# Designing a nanobody against a Copia-like N-terminal domain

The target is a retrotransposon Copia-like N-terminal domain-containing protein from the Pentapetalae plants, possibly just one domain of it.

Target sequence: MAIVNLLPPSKGDHPGHLLVPIKLNRTNYPYWSKSMIHALTAKNKIGFINGSIEQPSEKDQPTEYTLWNQRNNMILSWLTHSVEPDLAKGVIHAKTAYQVWEDFKDQFS

Starting nanobody sequence: QVQLVESGGGLVQVGGSLRLSCVVSGSISGTRYLGWYRQAPGKRREMVADITSGGGTNYAGSVKGRFTISRDNAKKTSYLQMNNVKPEDTGVYYCRLRSEDKYWGQGTQVTVSS

Computed backbone of the complex, before any changes:
């Protein structure tokens, strides 16, 4: 896993921020997804949803797992705040940002 | 061209065990998550387990402690060990590969009988 993607969150990387100008609903996935991709790419976090920053083994790489999971949870929080409330239940129960992203892609694309 | 072929499905008694295999063939680019999903009749396809190339694993809550995902990177194969199966585990099990593109297998039926 690239070390730059495990650096501490930047000052602008707060849970609860709305990364895109609108929330995902059942009609706007193409616009929402492109906007979210741009936002995550700008924050160097796109790898958490496209799979290039893989979850490490917690057993074999516990320090790397802890740092990875901190970013994963931050992105999950951003995704939760980026969706309309009726969609948020699925996000709250998911363990990885990439799973949430794939579920939305399968459901809405 | 990437292909995913599942095997190992079939009939299994409640409380029994079954092992599913998924062989990936073809050229693969990018980062790869190997996973298993399942779909019961009339239900949405749901994630069961996935594993990264580095060994990170995730499980659905309904199967945690009963199912184990593993992979053999040299053989490009993912395994799902299903122990202590329950009637709600019945469904078609799909192998999934995620990289730059997403790929599904055609599925293998698992039927849990009492």
């Amino acid at each position: 896993m690239a070390i730059v993607n495990l650096l501490p969150p930047s000052k602008g990387d707060h849970p609860g921020h709305l990364l895109v100008p609108i929330k995902l609903n059942r009609t706007n996935y193409p616009y929402w997804s492109k906007s979210m991709i741009h936002a995550l790419t700008a924050k160097n976090k796109i790898g958490f949803i496209n799979g290039s920053i893989e979850q490490p083994s917690e057993k074999d790489q516990p320090t790397e797992y802890t740092l990875w999971n901190q970013r994963n949870n931050m992105i999950l929080s951003w995704l939760t705040h980026s969706v309309e409330p009726d969609l948020a239940k699925g996000v709250i129960h998911a363990k990885t940002a990439y799973q949430v992203w794939e579920d939305f892609k399968d459901q809405f694309s | 061209q990437v292909q995913l072929v599942e095997s190992g499905g079939g009939l299994v008694q409640v409380g029994g065990s079954l092992r599913l295999s998924c062989v990936v063939s073809g050229s693969i680019s990018g980062t790869r998550y190997l996973g298993w999903y399942r779909q019961a009749p009339g239900k949405r396809r749901e994630m069961v387990a996935d594993i990264t190339s580095g060994g990170g694993t995730n499980y659905a809550g309904s199967v945690k402690g009963r199912f184990t995902i593993s992979r053999d990177n040299a053989k490009k194969t993912s395994y799902l060990q299903m122990n202590n199966v329950k009637p709600e585990d019945t469904g078609v099990y799909y192998c999934r590969l995620r990289s730059e593109d997403k790929y599904w297998g055609q599925g293998t039926q698992v039927t849990v009988s009492s």

The site combines a target loop, G51 to S57, with neighbouring helical residues, including N50 and a stretch from Y98 to Q107. Numbering is sequential along each chain rather than following an antibody scheme. Nothing here is measured: all structures and outcomes are computed predictions. Each variant is compared with the working design, the best one so far.

## CDR1 and CDR2 along the target loop

Q: Binder N58, in CDR2, hydrogen-bonds to target Q55. Is N58Y worth synthesizing for tighter binding?

A: No, it is predicted to bind far worse. The variant cannot be placed reliably on the target, so its contacts are unknown. A tyrosine ring may be too bulky here.

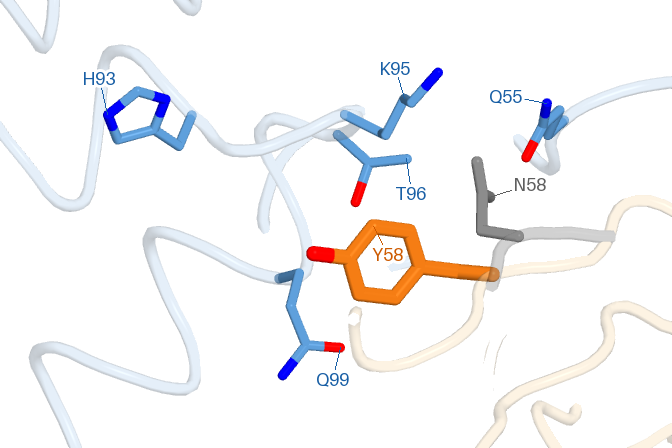
N58Y near target Q55, K95, T96 and Q99, with the old side chain gray, the new one orange and target residues blue. In every panel, a dashed line is a polar contact in that particular model; the text follows the consensus of the predictions, so the two can differ.

Q: Binder Y33, in CDR1, rests against target G51 and Y98. Would Y33F bind better or worse?

A: Worse, in the prediction, and its position on the target becomes uncertain. The edit removes only a hydroxyl, which suggests that this polar tip matters, although the starting contacts do not show why.

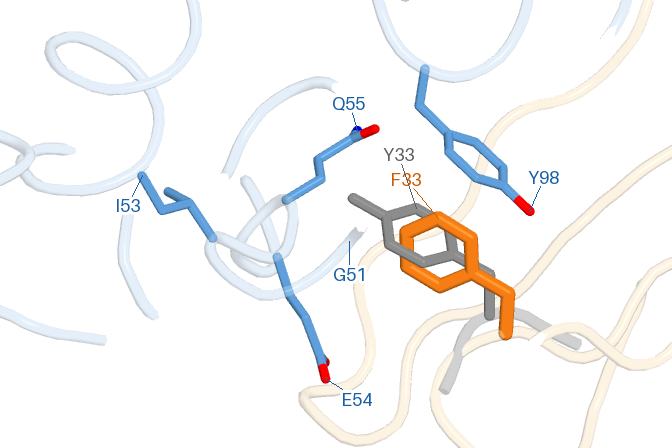
Y33F with target G51, E54, Q55 and Y98.

Q: In CDR2, binder T52 lies against target E54 and Q55 and hydrogen-bonds to the Q55 backbone, while binder G55 grazes target S57. With T52S+G55H, is binding tightened or loosened?

A: Greatly tightened, by the look of the model, and this becomes the working design. Binder S52 keeps the backbone bond and the E54 contact, while H55 only brushes target S57. Binder R32 gains a hydrogen bond to the target N50 backbone, and Y33 now touches target Q55. Dropping threonine's methyl may let the loops settle closer, but neither edit is tested alone.

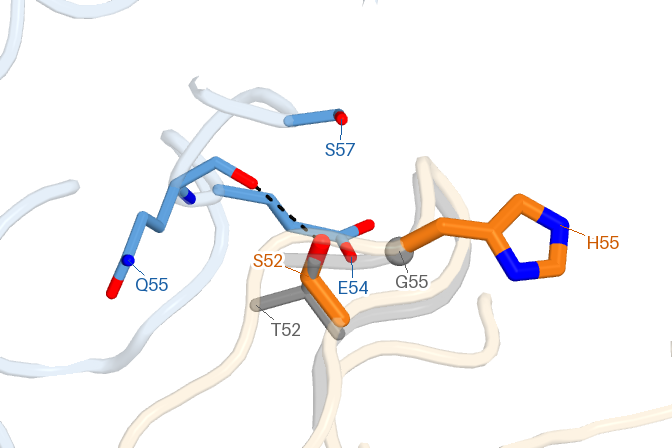
T52S+G55H with target E54, Q55 and S57.

Q: Binder T31, in CDR1, makes only glancing contact with target E54. Does T31M strengthen binding?

A: Yes, predicted binding is stronger, and the edit joins the working design. M31 is just as peripheral. Elsewhere, binder R98 shifts its packing from target E102 to Y98, and binder D50 loses a hydrogen bond to target Y98. These contacts do not explain the gain.

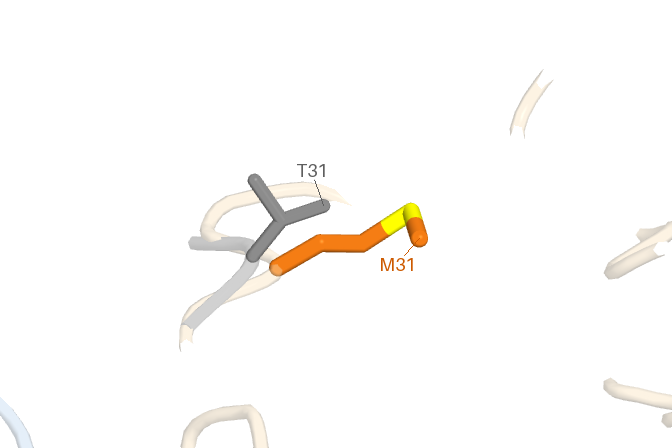
T31M, with no target residue close enough to be drawn.

Q: Binder Y33 now sits against target G51, E54 and Y98 and hydrogen-bonds to the Q55 backbone. Is Y33R worth making?

A: No, it is expected to bind far worse, and no dependable binding position emerges. Arginine can donate hydrogen bonds, but it is flexible and charged. Together with Y33F, this suggests that the spot wants both a ring and a hydroxyl.

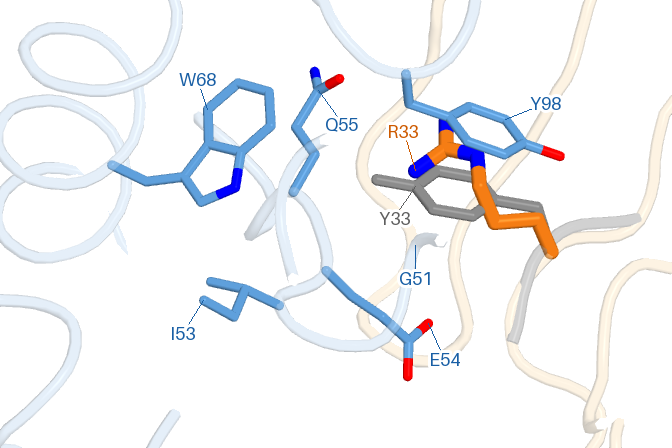
Y33R laid onto the earlier design's pose, with target G51, E54, Q55, W68 and Y98.

Q: Binder Y33 holds those same contacts, and binder S53 in CDR2 hydrogen-bonds to target E54 through both backbone and side chain. Would Y33L+S53V bind better or worse?

A: Far worse, as modelled, with no trustworthy placement. Both edits remove a hydroxyl and put a hydrocarbon side chain beside polar target groups. Either could be responsible.

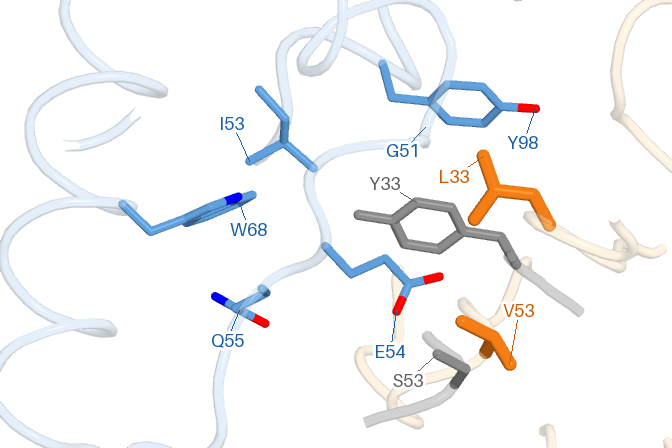
Y33L+S53V with target G51, E54, Q55 and Y98.

Q: Binder S52 touches target E54 and bonds to the Q55 backbone, while binder G54, also in CDR2, skims target E54, S57 and Q61. Does S52D+G54T tighten or loosen binding?

A: The prediction is a large loosening, and the binder's position is unresolved. Aspartate would bring a negative charge beside target E54, and threonine may strain a turn that suits glycine. Their effects cannot be separated.

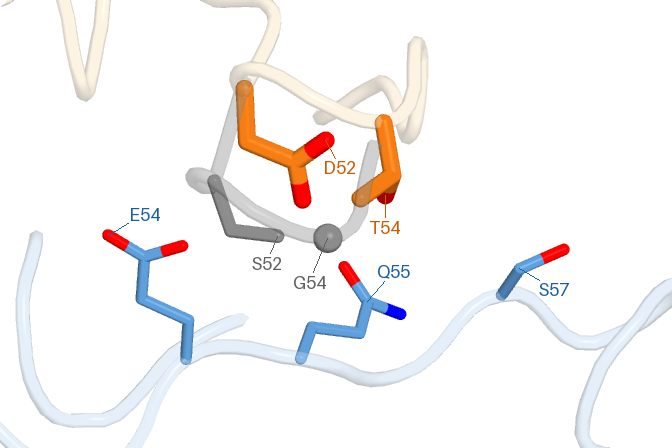
S52D+G54T with target E54, Q55 and S57.

Q: Take the same binder pair, S52 against target E54 and Q55, and G54 lightly touching the loop. Does S52R+G54Y strengthen binding?

A: No, computed binding is much weaker, again without a credible arrangement. Arginine might seem a good partner for target E54, but both new side chains are large, and crowding by either is plausible.

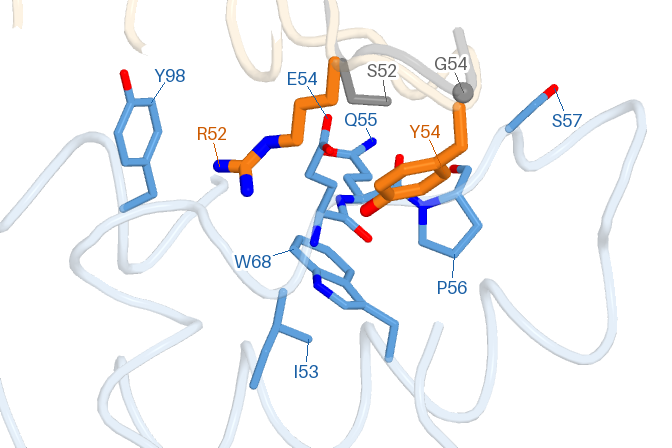
S52R+G54Y laid onto the earlier design's pose, with target E54, Q55, P56, S57 and W68.

## The end of CDR2 and the helix facing CDR3

Q: Binder N58 still hydrogen-bonds to target Q55. Is N58T worth synthesizing for tighter binding?

A: Probably not; predicted binding is about unchanged, and the working design keeps N58. T58 gives up that bond and leans on target K95, while binder D50 gains a hydrogen bond to target Q99. The Q55 bond therefore seems replaceable, which makes size the likelier problem with N58Y.

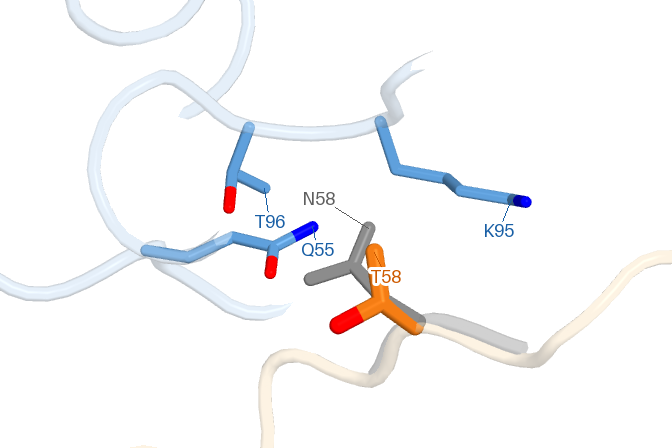
N58T with target Q55, K95 and T96.

Q: In CDR3, binder R98 touches target N50 and Y98, bonds to the N50 backbone and forms a salt bridge with E102. Binder K102 pairs with target E102 and D106, close to the like charge of K105. Would R98N+K102W bind better or worse?

A: Neither; the prediction is about the same, and the edits are not kept. Binder N98 retains the backbone bond, while W102 lies against target Y98 and E102 and hydrogen-bonds to E102. Binder D50 also gains hydrogen bonds to target Y98 and Q99, as binder Y37 loses its bond to Q99. New packing and polar contacts may offset the lost salt bridges.

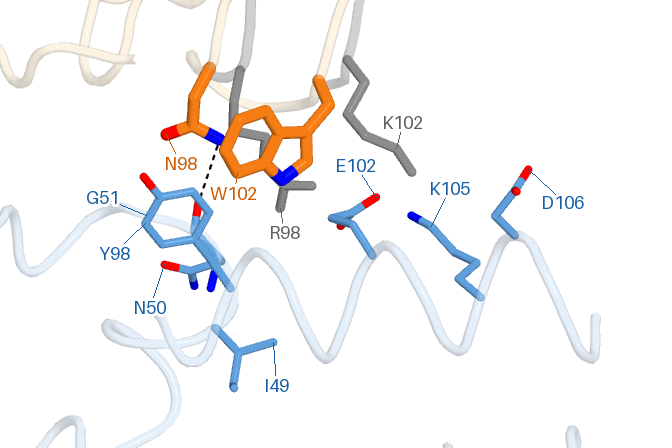
R98N+K102W with target N50, Y98, E102, K105 and D106.

## CDR1 beside target N50 to E54

Q: Binder M31 grazes target E54. Binder R32 lies along target G51, S52 and E54 and hydrogen-bonds to the N50 backbone. With M31D+R32K, is binding tightened or loosened?

A: Greatly loosened, according to the model. D31 makes no lasting target contact. K32 forms a salt bridge with target E54 but lacks arginine's contacts with N50, G51 and S52, and binder Y33 loses target G51. The salt bridge may be a poor trade for that broad contact, though D31's negative charge could also contribute.

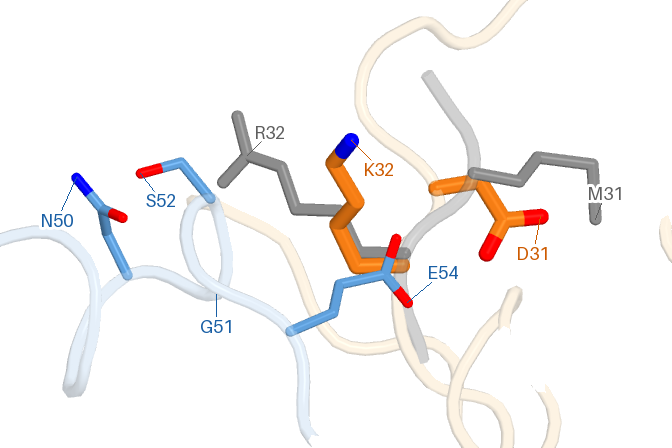
M31D+R32K with target N50, G51, S52 and E54.

Q: Binder R32 and Y33 together cover target N50, G51, S52, E54, Q55 and Y98. Does R32Y+Y33L strengthen binding?

A: No, predicted binding falls sharply, and the complex is too uncertain to read. Both side chains that bond to the target backbone from CDR1 are replaced. Since every variant lacking Y33 fares worse, R32Y cannot be judged separately.

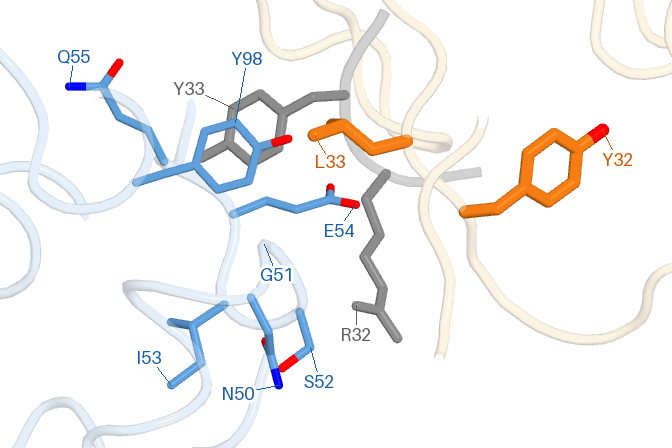
R32Y+Y33L with target N50, G51, S52, E54, Q55 and Y98.

Q: Binder M31 has only its faint contact with target E54. Is M31K worth making?

A: No, it is expected to bind far worse. K31 does rest against target E54, but without a salt bridge, and binder R32 loses target N50, G51 and S52. New hydrogen bonds from binder D50 to target Y98 and from binder R98 to the target I49 backbone apparently do not compensate. M31D+R32K loses the same contacts at position 32, so a charge at 31 may unsettle its neighbour.

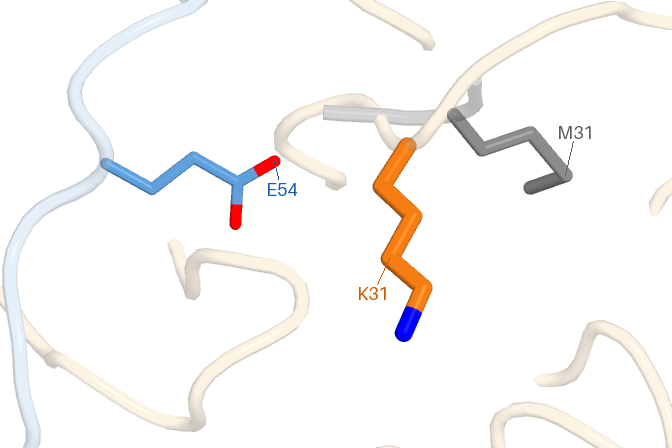
M31K with target E54.

## The CDR2 turn and the CDR3 charges

Q: Binder G56, in CDR2, passes lightly over target Q55, P56 and S57. Would G56Y bind better or worse?

A: Far worse, in the prediction, with no reliable fit to the target. Light contact need not mean spare room: the ring may collide with the target loop, or the turn may need glycine's flexibility.

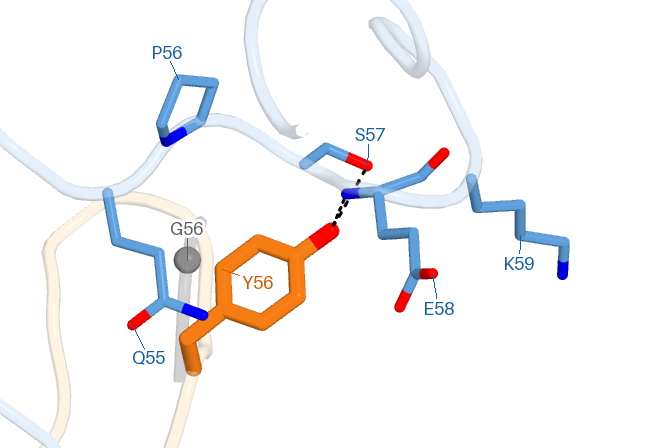
G56Y with target Q55, P56, S57, E58 and K59.

Q: Binder K102 forms salt bridges with target E102 and D106 and sits near K105. Does K102R tighten or loosen binding?

A: Modelled binding tightens, and the edit enters the working design. R102 keeps the E102 bridge, gives up D106 and lies against target K105 despite their like charges. Binder R98 loses its bond to the target N50 backbone. Arginine's broad, flat tip may fit the helix better, but the contacts only partly explain the gain.

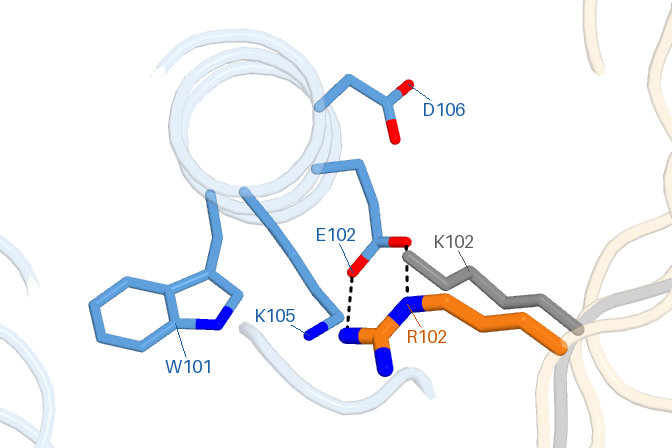
K102R with target W101, E102, K105 and D106.

Q: Binder S52 touches target E54 and hydrogen-bonds to the Q55 backbone. Does S52Y strengthen binding?

A: No, predicted binding is far weaker, and no convincing placement is found. Tyrosine has a hydroxyl too, but much farther from the backbone. This single edit suggests that position 52 has little room, consistent with the other variants there.

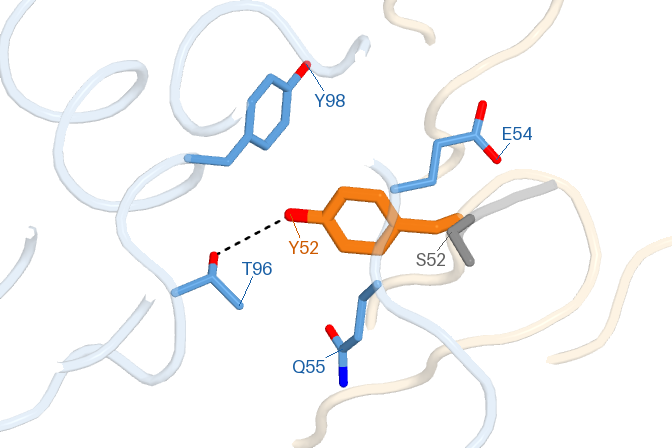
S52Y with target E54, Q55, T96 and Y98.

## The whole interface

The best design carries T31M+T52S+G55H+K102R. It is predicted to bind far better than the starting nanobody, and its interface is modelled with confidence.

Final sequence: QVQLVESGGGLVQVGGSLRLSCVVSGSISGMRYLGWYRQAPGKRREMVADISSGHGTNYAGSVKGRFTISRDNAKKTSYLQMNNVKPEDTGVYYCRLRSEDRYWGQGTQVTVSS

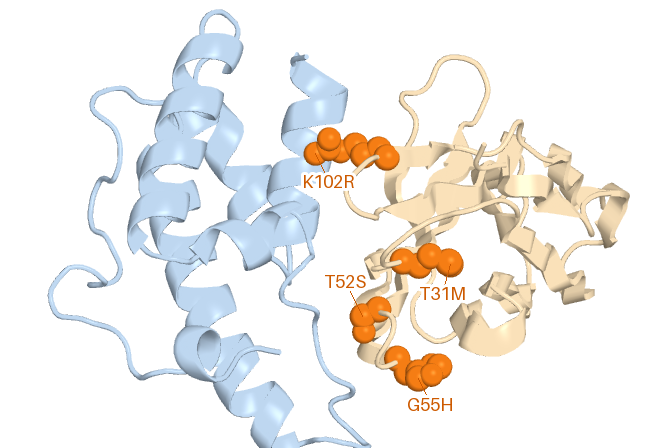
The final complex, with the target pale blue, the binder pale orange and side chains that differ from the start as orange spheres.

On the target loop, the predictions favor a close fit with hydrogen bonds to the backbone. Binder R32 reaches target N50, and Y33 offers a ring to target G51 and Y98 and a hydrogen bond to Q55. In CDR2, small polar residues at binder 52, 53 and 57 bond to target E54 and Q55. Binder 58 accepts asparagine or threonine, and the peripheral position 31 does best with methionine.

On the helix, the predictions favor arginines at binder 96, 98 and 102 around target E102, with R96 also reaching D106, although the neutral pair N98 and W102 does about as well as R98 and K102. They argue against replacing binder Y33, placing a charge at 31, or adding bulk at 52, 56 or 58. Binder G54 is also best left alone, though it is changed only alongside position 52.